Antibody variants against a nonstructural protein

Target, a nonstructural protein (its residues carry no prefix): MSNQVLVSIFDHAVGVYTPAMCVPAESVAIRSFQSEIRRVDPDNLLHTNKEDFTLYRVGEFDLDTGSVITNDPRVLIHGRDVMHVVFPAPDKSGSYGGTTAD

Starting antibody Fv (H: marks the heavy chain and L: the light, each numbered sequentially): VH: QVQLVQSGAEVKKPGASVKVSCKAFGYTFTDYLIHWVRQAPGQGLEWVGWINPELGNTNYAQKFQGRVTMTRDTSISTAYMELSRLRSDDTAVYYCARSGIFQPAFDIWGQGTMVTVSS VL: DIQMTQSPSSVSASVGDRVTIACRASESVKFFFNWYQQRPGKAPQLLIYAATRLRSGVPSRFSGSGSGTDFTLTINSLQPEDFATYYCQQTGSTPPTFGGGTKLEIK

Backbone model:
């Protein structure tokens, strides 16, 4: 399919959506959002204030016709639900896993 | 240190092409958009477009559609902007700048690359 | 395209002065708005993002205010290093667009 997925982040603190972005799949947007939340930077609000943000699917963009197909915003993932990956020392646990204390 | 380092100055004749490079240091190159912005001598700032280094997709200002191509090589953390069919009014300093994918402020800029187009 | 109109185009001021620079968007950009400082011969540097948020490491004498269409950069107690050109930028709509700049000169 030539359709792109339209996504936007809702900032609950100020009550607005970010400008929409086209991505080839929902999973790409989810991965990018998780990466931004995990990126440590004092000027990165997605990291410092992650509880304020939610990633939504808001539609599709047809690459063949240029048509925008909207949908009611549907939650893809909440910032509060993005898990930090924690790698415990292997000697002690004998396993690798990701957990978060957020 | 987080930085963007651009290729050196270029002098070109009208009708030629130029390819400017922008190498990223000190951060994960694929986590940020790379924007290109130009500034003609004594003038303001003009957005040319962006590339997403993770995906390779691009978005160009309408003015540059058909003349600009943005690419990247993730193995060397480098973005490129190629501008073809150069005209004298393309003479400018060309900057690369990064932004967060969902936070569009341009927080790190390259030093700029002067491109001079003259006969 | 959203037009960004900066005023004044230049201002002369002395060290210690308070300076205010205005920027107006042709339609609402909400808080998707930034301020940059550019010294002669240098790349622009981000001062303020999301209209009012001071970038880490920028002195507290800089402040941004406004939302929607009307934005202001204020510099309290001007310092010698503040003499530069200032640009506003909207990122609420593609293409992102910049104001024409305000050159701040020593009196």
């Amino acid at each position: 399919m030539s359709n792109q997925v339209l996504v936007s982040i809702f900032d609950h603190a100020v009550g607005v959506y970010t400008p929409a972005m086209c991505v080839p799949a929902e999973s790409v947007a989810i991965r990018s959002f998780q990466s931004e939340i995990r990126r440590v930077d004092p000027d990165n609000l997605l990291h410092t204030n992650k509880e304020d943000f939610t990633l939504y699917r808001v539609g599709e963009f047809d690459l063949d016709t240029g048509s925008v197909i909207t949908n009611d915003p549907r939650v893809l993932i909440h910032g509060r639900d993005v898990m930090h990956v924690v790698f415990p020392a292997p000697d002690k646990s004998g396993s690798y896993g990701g957990t978060t204390a957020d | 240190q987080v930085q963007l380092v651009q290729s050196g100055a270029e002098v070109k004749k009208p009708g030629a092409s130029v390819k400017v490079s922008c190498k990223a240091f000190g951060y994960t190159f694929t986590d940020y958009l790379i924007h290109w912005v130009r500034q003609a001598p004594g003038q303001g700032l003009e957005w040319v477009g962006w590339i997403n280094p993770e995906l390779g997709n691009t978005n160009y200002a309408q003015k540059f559609q058909g003349r600009v191509t943005m690419t990247r090589d993730t193995s060397i953390s480098t973005a490129y902007m190629e501008l073809s069919r150069l005209r004298s009014d393309d003479t400018a300093v060309y900057y690369c700048a990064r932004s967060g994918i969902f936070q569009p402020a341009f927080d790190i800029w390259g030093q700029g690359t002067m491109v001079t187009v003259s006969s | 395209d959203i037009q960004m109109t900066q005023s004044p185009s230049s201002v002369s001021a002395s060290v210690g002065d308070r300076v205010t620079i205005a920027c107006r968007a042709s339609e609402s950009v909400k808080f998707f708005f930034n301020w940059y400082q550019q010294r002669p011969g240098k790349a622009p540097q981000l001062l303020i993002y999301a209209a009012t948020r001071l970038r880490s490491g920028v002195p507290s004498r800089f402040s941004g205010s406004g939302s929607g269409t009307d934005f202001t950069l204020t510099i309290n107690s001007l310092q010698p290093e503040d003499f530069a050109t200032y640009y506003c930028q909207q990122t609420g709509s593609t293409p992102p667009t910049f104001g024409g700049g305000t050159k701040l000169e020593i009196k």

All structures and outcomes here are computed predictions, and none has been measured.

1. What comes of mutating H:isoleucine 101 to tyrosine, in CDR-H3, where the isoleucine rests against the target's Met21? Result: The mutation is expected to hurt, and the starting design remains the baseline. No reliable binding pose emerges, so contacts cannot explain the loss, though a rigid aromatic ring may fit poorly here.

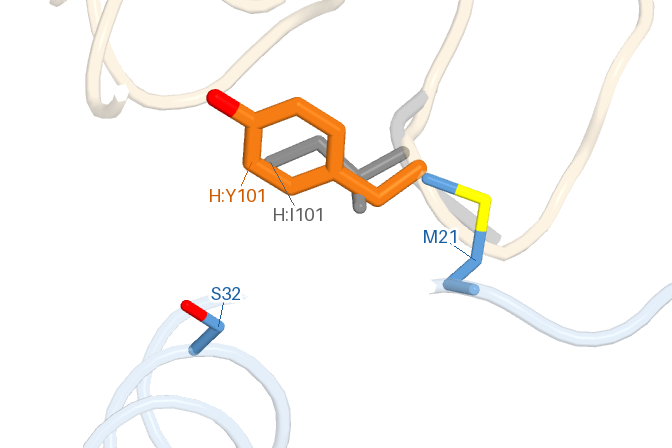
H:isoleucine 101 to tyrosine beside Met21 and Ser32, with the old side chain gray, the new one orange and target residues blue. These views use one predicted model apiece and draw its polar contacts as dashes; the description keeps to bonds found in a majority of the models.

2. In CDR-H1, H:Tyr32 lies against Arg39 and hydrogen-bonds to it. How does H:tyrosine 32 to aspartate fare? Result: It is predicted to be roughly neutral and is not kept. The aspartate loses Arg39 and sits near the like-charged Glu36. New contacts elsewhere may compensate: H:Trp50 meets Met21, the H:Ile101 backbone hydrogen-bonds to Glu36, and L:Ser56 to Asp43.

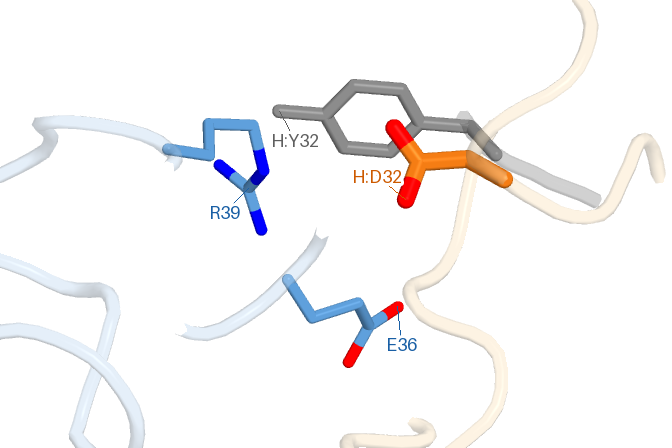
H:tyrosine 32 to aspartate, with Glu36 and Arg39.

3. What about L:arginine 55 to asparagine, at a CDR-L2 position that only grazes Asp43? Result: The predicted effect is negative, so the arginine stays. The variant cannot be placed on the target with confidence. Positive charge near Asp43 may matter even without close contact.

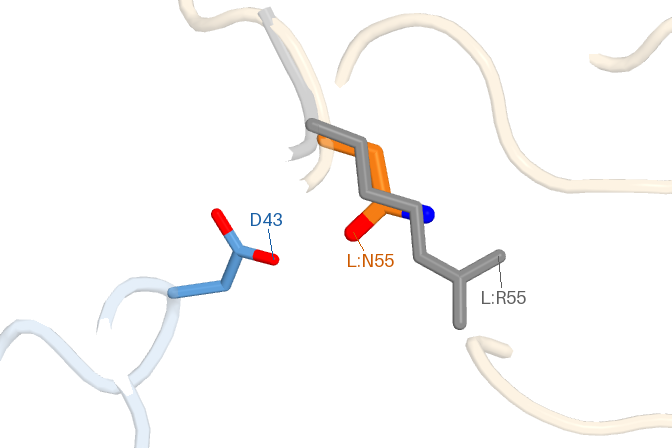
L:arginine 55 to asparagine, overlaid on the earlier design's pose near Asp43.

4. L:Phe31 in CDR-L1 touches Val14. What does L:phenylalanine 31 to tyrosine do? Result: It is expected to help and becomes part of the baseline. The tyrosine contacts Asp11, Val14 and Val16 and hydrogen-bonds to Asp11. Its hydroxyl probably satisfies the carboxylate while the ring covers the nonpolar valines.

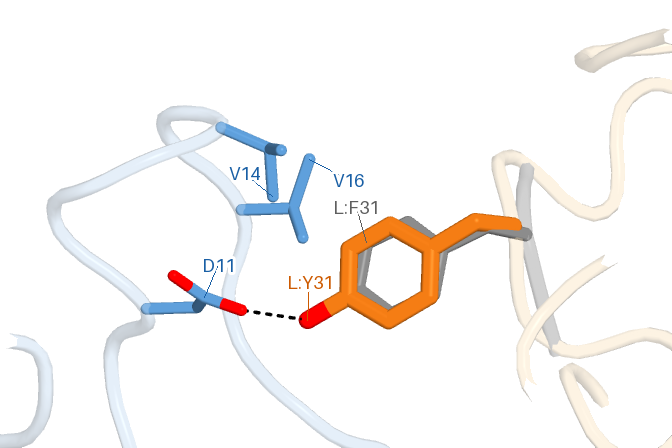
L:phenylalanine 31 to tyrosine, with Asp11, Val14 and Val16.

5. What follows from combining H:tyrosine 27 to glutamate, H:isoleucine 101 to methionine and H:alanine 105 to lysine? In the baseline, the isoleucine brushes Met21, Ser32 and Glu36, and the other two make no lasting contact. Result: The set is predicted to be beneficial and is carried forward. H:Met101 settles against Met21 and hydrogen-bonds to Glu36 through its backbone, H:Lys105 bonds to the Asp43 backbone, and H:Glu27 remains unengaged. Elsewhere, H:Asp31 gains a hydrogen bond to Ser35 and H:Leu55 leaves Val28. The longer CDR-H3 side chains may reach the target better, but no single mutation can be credited.

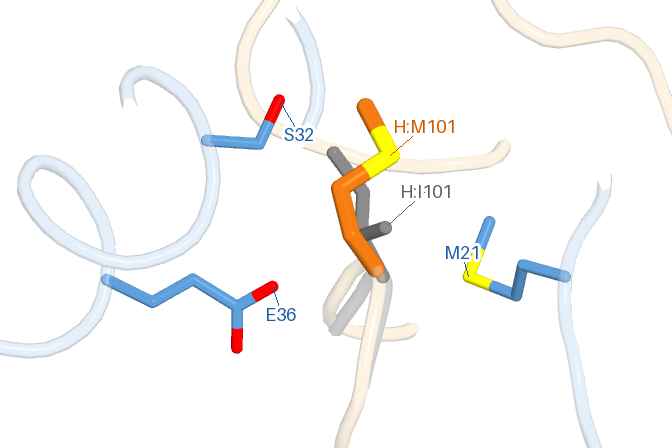
H:isoleucine 101 to methionine, with Met21, Ser32 and Glu36.

6. H:Tyr32 packs and hydrogen-bonds with Arg39, while H:Met101 contacts Met21 and Glu36. How does a candidate with H:tyrosine 32 to phenylalanine and H:methionine 101 to lysine compare? Result: The predicted effect is positive, and both join the baseline. H:Phe32 still leans on Arg39 and H:Lys101 on Met21, but the hydrogen bonds to Arg39 and Glu36 disappear. The contacts do not explain the gain.

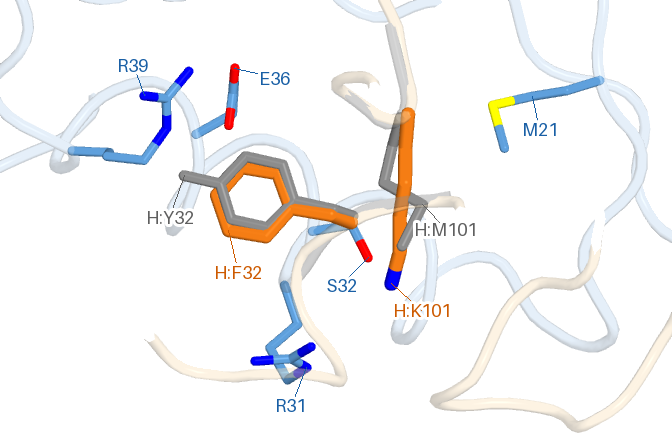
H:methionine 101 to lysine and H:tyrosine 32 to phenylalanine, with Met21, Glu36 and Arg39.

7. What if H:phenylalanine 102 to methionine is paired with L:tyrosine 49 to isoleucine? The phenylalanine nestles among Ile9, Met21, Ser32 and Phe33, and the framework tyrosine touches Leu45 and Asp43, hydrogen-bonding to the latter. Result: The pair is expected to hurt and is dropped. H:Met102 keeps the same neighbors and adds Ala29, but L:Ile49 retains only packing with Asp43, and H:Lys105 now lies near the like-charged Arg39. Losing either aromatic ring could be responsible.

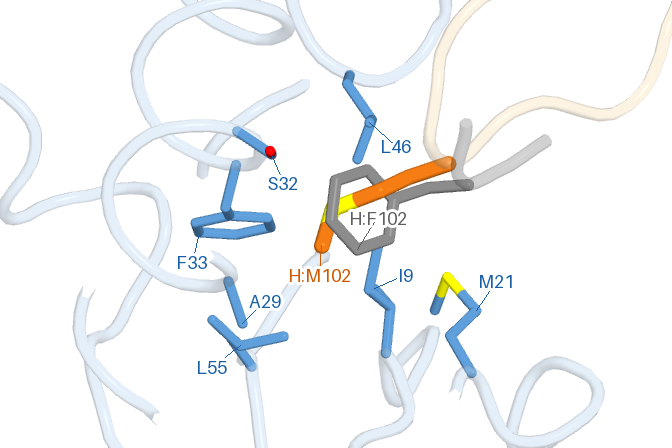
H:phenylalanine 102 to methionine, with target residues including Ile9, Met21, Ala29, Ser32 and Phe33.

8. L:Phe32 in CDR-L1 covers Val16, Thr18 and Pro19. What is the effect of L:phenylalanine 32 to tyrosine? Result: It is predicted to be deleterious, so the phenylalanine stays. The packing persists and a hydrogen bond forms to the Tyr17 backbone. That bond may not repay the cost of taking the hydroxyl out of water.

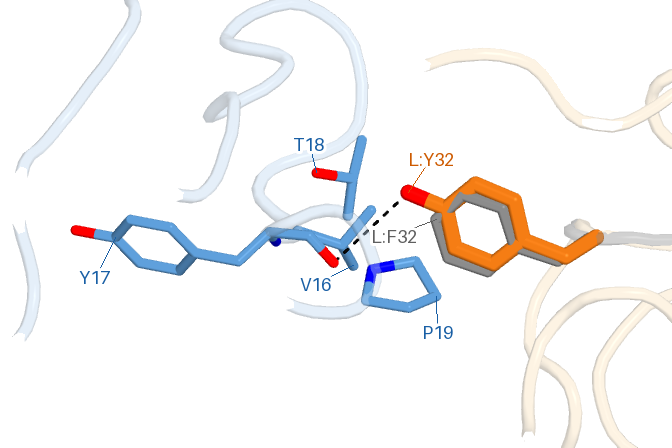
L:phenylalanine 32 to tyrosine, with Val16, Tyr17, Thr18 and Pro19.

9. How does L:arginine 55 to tryptophan fare, where the arginine makes only glancing contact with Asp43? Result: This candidate is expected to hurt, and the baseline stands. The tryptophan packs and hydrogen-bonds with Asp43, and H:Phe102 reaches Leu46, but L:Ser56 loses Pro42. As with asparagine, removing the positive charge may be the cost.

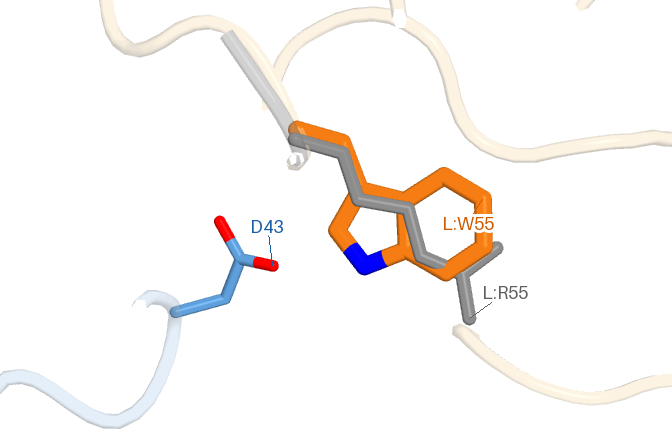
L:arginine 55 to tryptophan, with Asp43.

10. H:Gln103 in CDR-H3 sits against Leu46. What does H:glutamine 103 to methionine bring? Result: The predicted effect is positive, making this the new baseline. The methionine contacts Leu45, Leu46 and Phe53, and neighboring H:Phe102 also meets Leu46. A flexible nonpolar side chain probably suits this hydrophobic patch better than an amide.

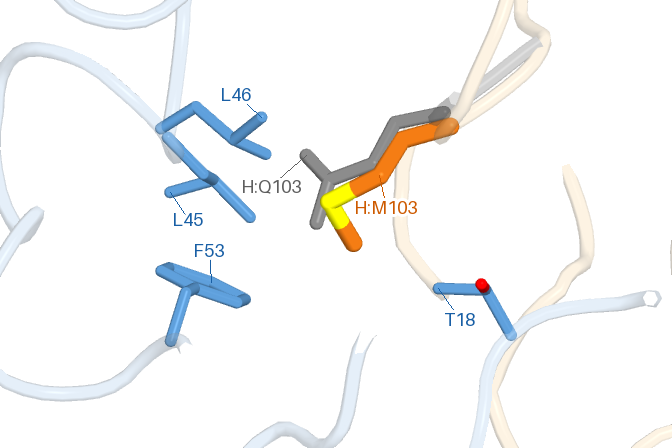
H:glutamine 103 to methionine, with Thr18, Leu45, Leu46 and Phe53.

11. What happens with H:phenylalanine 32 to glutamate, H:leucine 55 to methionine and L:alanine 50 to tryptophan together? The old residues touch Arg39, Pro24 and, faintly, Leu45, respectively. Result: The combination is expected to hurt badly and is discarded. H:Glu32 forms a salt bridge with Arg39 but lies near Glu36, H:Met55 keeps Pro24, and L:Trp50 presses on Leu45. Packing is lost between H:Phe102 and Leu46, L:Tyr31 and Asp11, and L:Tyr49 and Leu45. Charge repulsion and crowding by the tryptophan are both plausible causes.

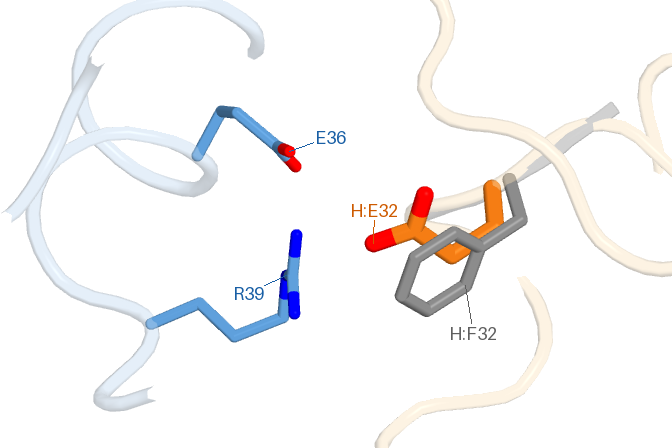
H:phenylalanine 32 to glutamate, with Glu36 and Arg39.

12. H:Thr28 has no stable partner, H:Phe32 rests on Arg39, and H:Met103 contacts Leu45, Leu46 and Phe53. What of H:threonine 28 to aspartate, H:phenylalanine 32 to aspartate and H:methionine 103 to arginine? Result: The predicted effect is strongly negative, and none is kept. H:Arg103 makes a salt bridge with Asp11 but gives up Leu45, and H:Phe102 loses Leu46. H:Asp32 sits near Glu36, while H:Asp28 stays free. Charge in the hydrophobic patch may be costly, though this candidate does not isolate it.

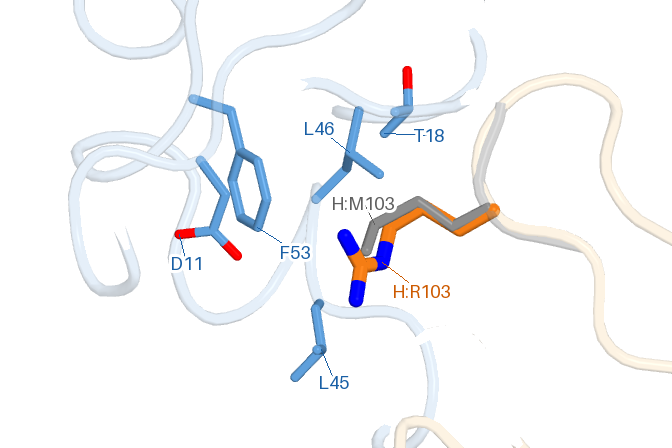
H:methionine 103 to arginine, with Asp11, Thr18, Leu45, Leu46 and Phe53.

13. How do H:phenylalanine 32 to leucine, H:lysine 101 to glycine and L:arginine 55 to phenylalanine work together? They replace residues touching Arg39, Met21 and, lightly, Asp43. Result: They are predicted to be highly deleterious, and the baseline is unchanged. L:Phe55 lies against Asp43, but H:Leu32 only skims Glu36 and H:Gly101 hardly reaches Met21. H:Asp31 loses its bond to Ser35, and H:Met103 loses Phe53. Thinner heavy-chain packing and the lost positive charges may all contribute.

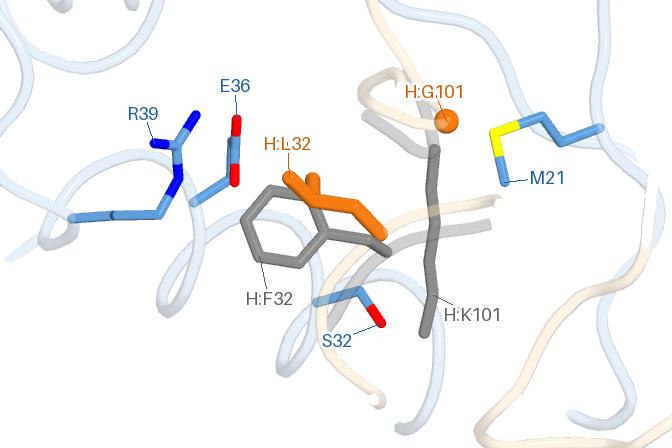
H:lysine 101 to glycine and H:phenylalanine 32 to leucine, with Met21, Ser32, Glu36 and Arg39.

14. H:Pro104 in CDR-H3 makes no persistent contact with the target. What does H:proline 104 to serine do? Result: Little change is predicted, and the proline stays. The serine is likewise unengaged. H:Met103 gains Thr18 while H:Lys101 loses Met21 and H:Phe102 loses Leu46, shifts that may offset one another.

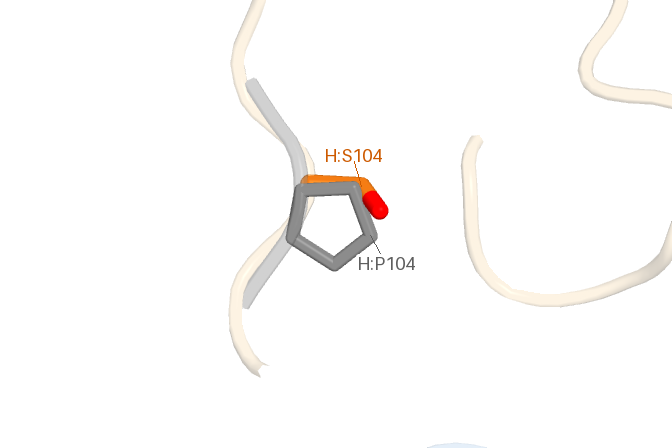
H:proline 104 to serine, with no target residue near enough to draw.

15. What about L:serine 56 to glutamate? This CDR-L2 serine touches Pro42 and hydrogen-bonds to Asp43 through both backbone and side chain. Result: The mutation is predicted to be about neutral and is not adopted. The glutamate keeps Pro42 and the backbone bond, which suggests that the lost side-chain bond matters little.

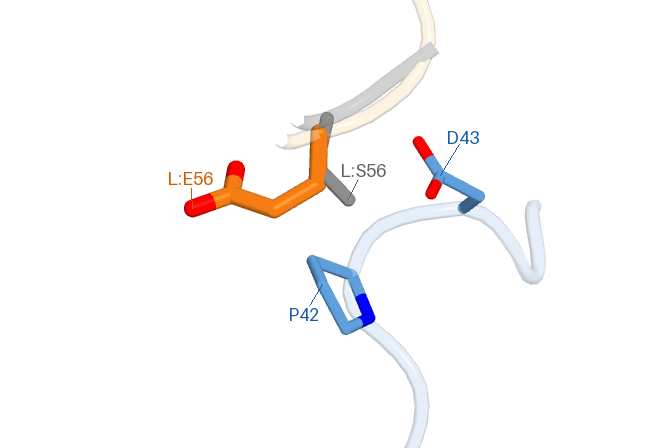
L:serine 56 to glutamate, with Pro42 and Asp43.

16. H:Thr28 lacks a steady contact, and H:Lys101 lies against Met21. What comes of H:threonine 28 to aspartate with H:lysine 101 to phenylalanine? Result: The pair is expected to hurt and is set aside. H:Asp28 finds no partner, while H:Phe101 contacts Met21 and Ser32 and bonds to Glu36 through its backbone. H:Leu55 gains Val28 and H:Phe102 gains the target's Leu55, but H:Phe32 loses Arg39. A ring at H:101 may disturb the fit, in keeping with the earlier tyrosine, although the aspartate could also contribute.

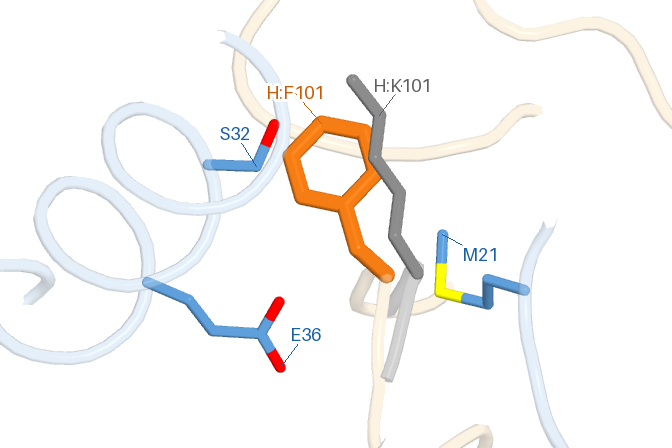
H:lysine 101 to phenylalanine, with Met21, Ser32 and Glu36.

The best design overall is candidate 10, which is predicted to be far better than the start and has a confidently modelled interface. It differs from the start by H:Glu27, H:Phe32, H:Lys101, H:Met103, H:Lys105 and L:Tyr31.

Final sequence: VH: QVQLVQSGAEVKKPGASVKVSCKAFGETFTDFLIHWVRQAPGQGLEWVGWINPELGNTNYAQKFQGRVTMTRDTSISTAYMELSRLRSDDTAVYYCARSGKFMPKFDIWGQGTMVTVSS VL: DIQMTQSPSSVSASVGDRVTIACRASESVKYFFNWYQQRPGKAPQLLIYAATRLRSGVPSRFSGSGSGTDFTLTINSLQPEDFATYYCQQTGSTPPTFGGGTKLEIK

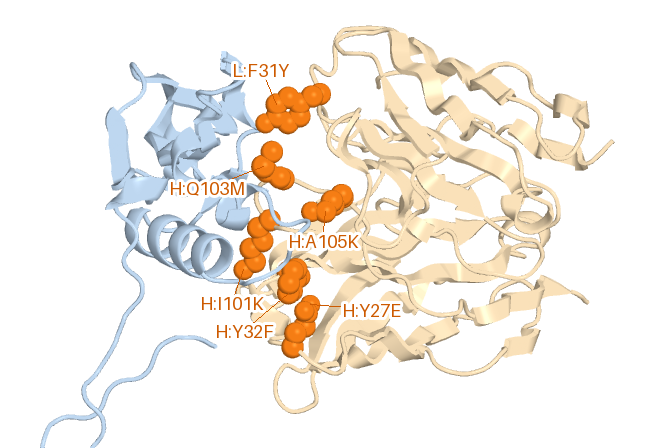
The whole final complex, with the target pale blue, the binder pale orange and side chains that differ from the start as orange spheres.

What does this target want from a binder? The predictions favor a nonpolar center in CDR-H3, with H:Phe102 against Ile9, Met21, Ser32, Phe33 and Leu46, and H:Met103 against Leu45, Leu46 and Phe53. In CDR-L1 they favor tyrosine at L:31, where its hydroxyl meets Asp11, but phenylalanine at L:32. Near Asp43 they favor keeping L:Arg55. With support only from combined mutations, they also favor a long, flexible side chain at H:101 on Met21, phenylalanine at H:32 on Arg39, and H:Lys105 and L:Tyr49 bonded to Asp43.

The predictions disfavor aromatic rings at H:101 and uncharged replacements at L:55. The largest predicted losses come from combinations that remove H:Phe32 while also, among other changes, charging H:103, enlarging L:50 or stripping H:101 of its side chain. An added hydrogen bond or salt bridge is no guarantee of a predicted gain, especially when existing packing is lost along with it.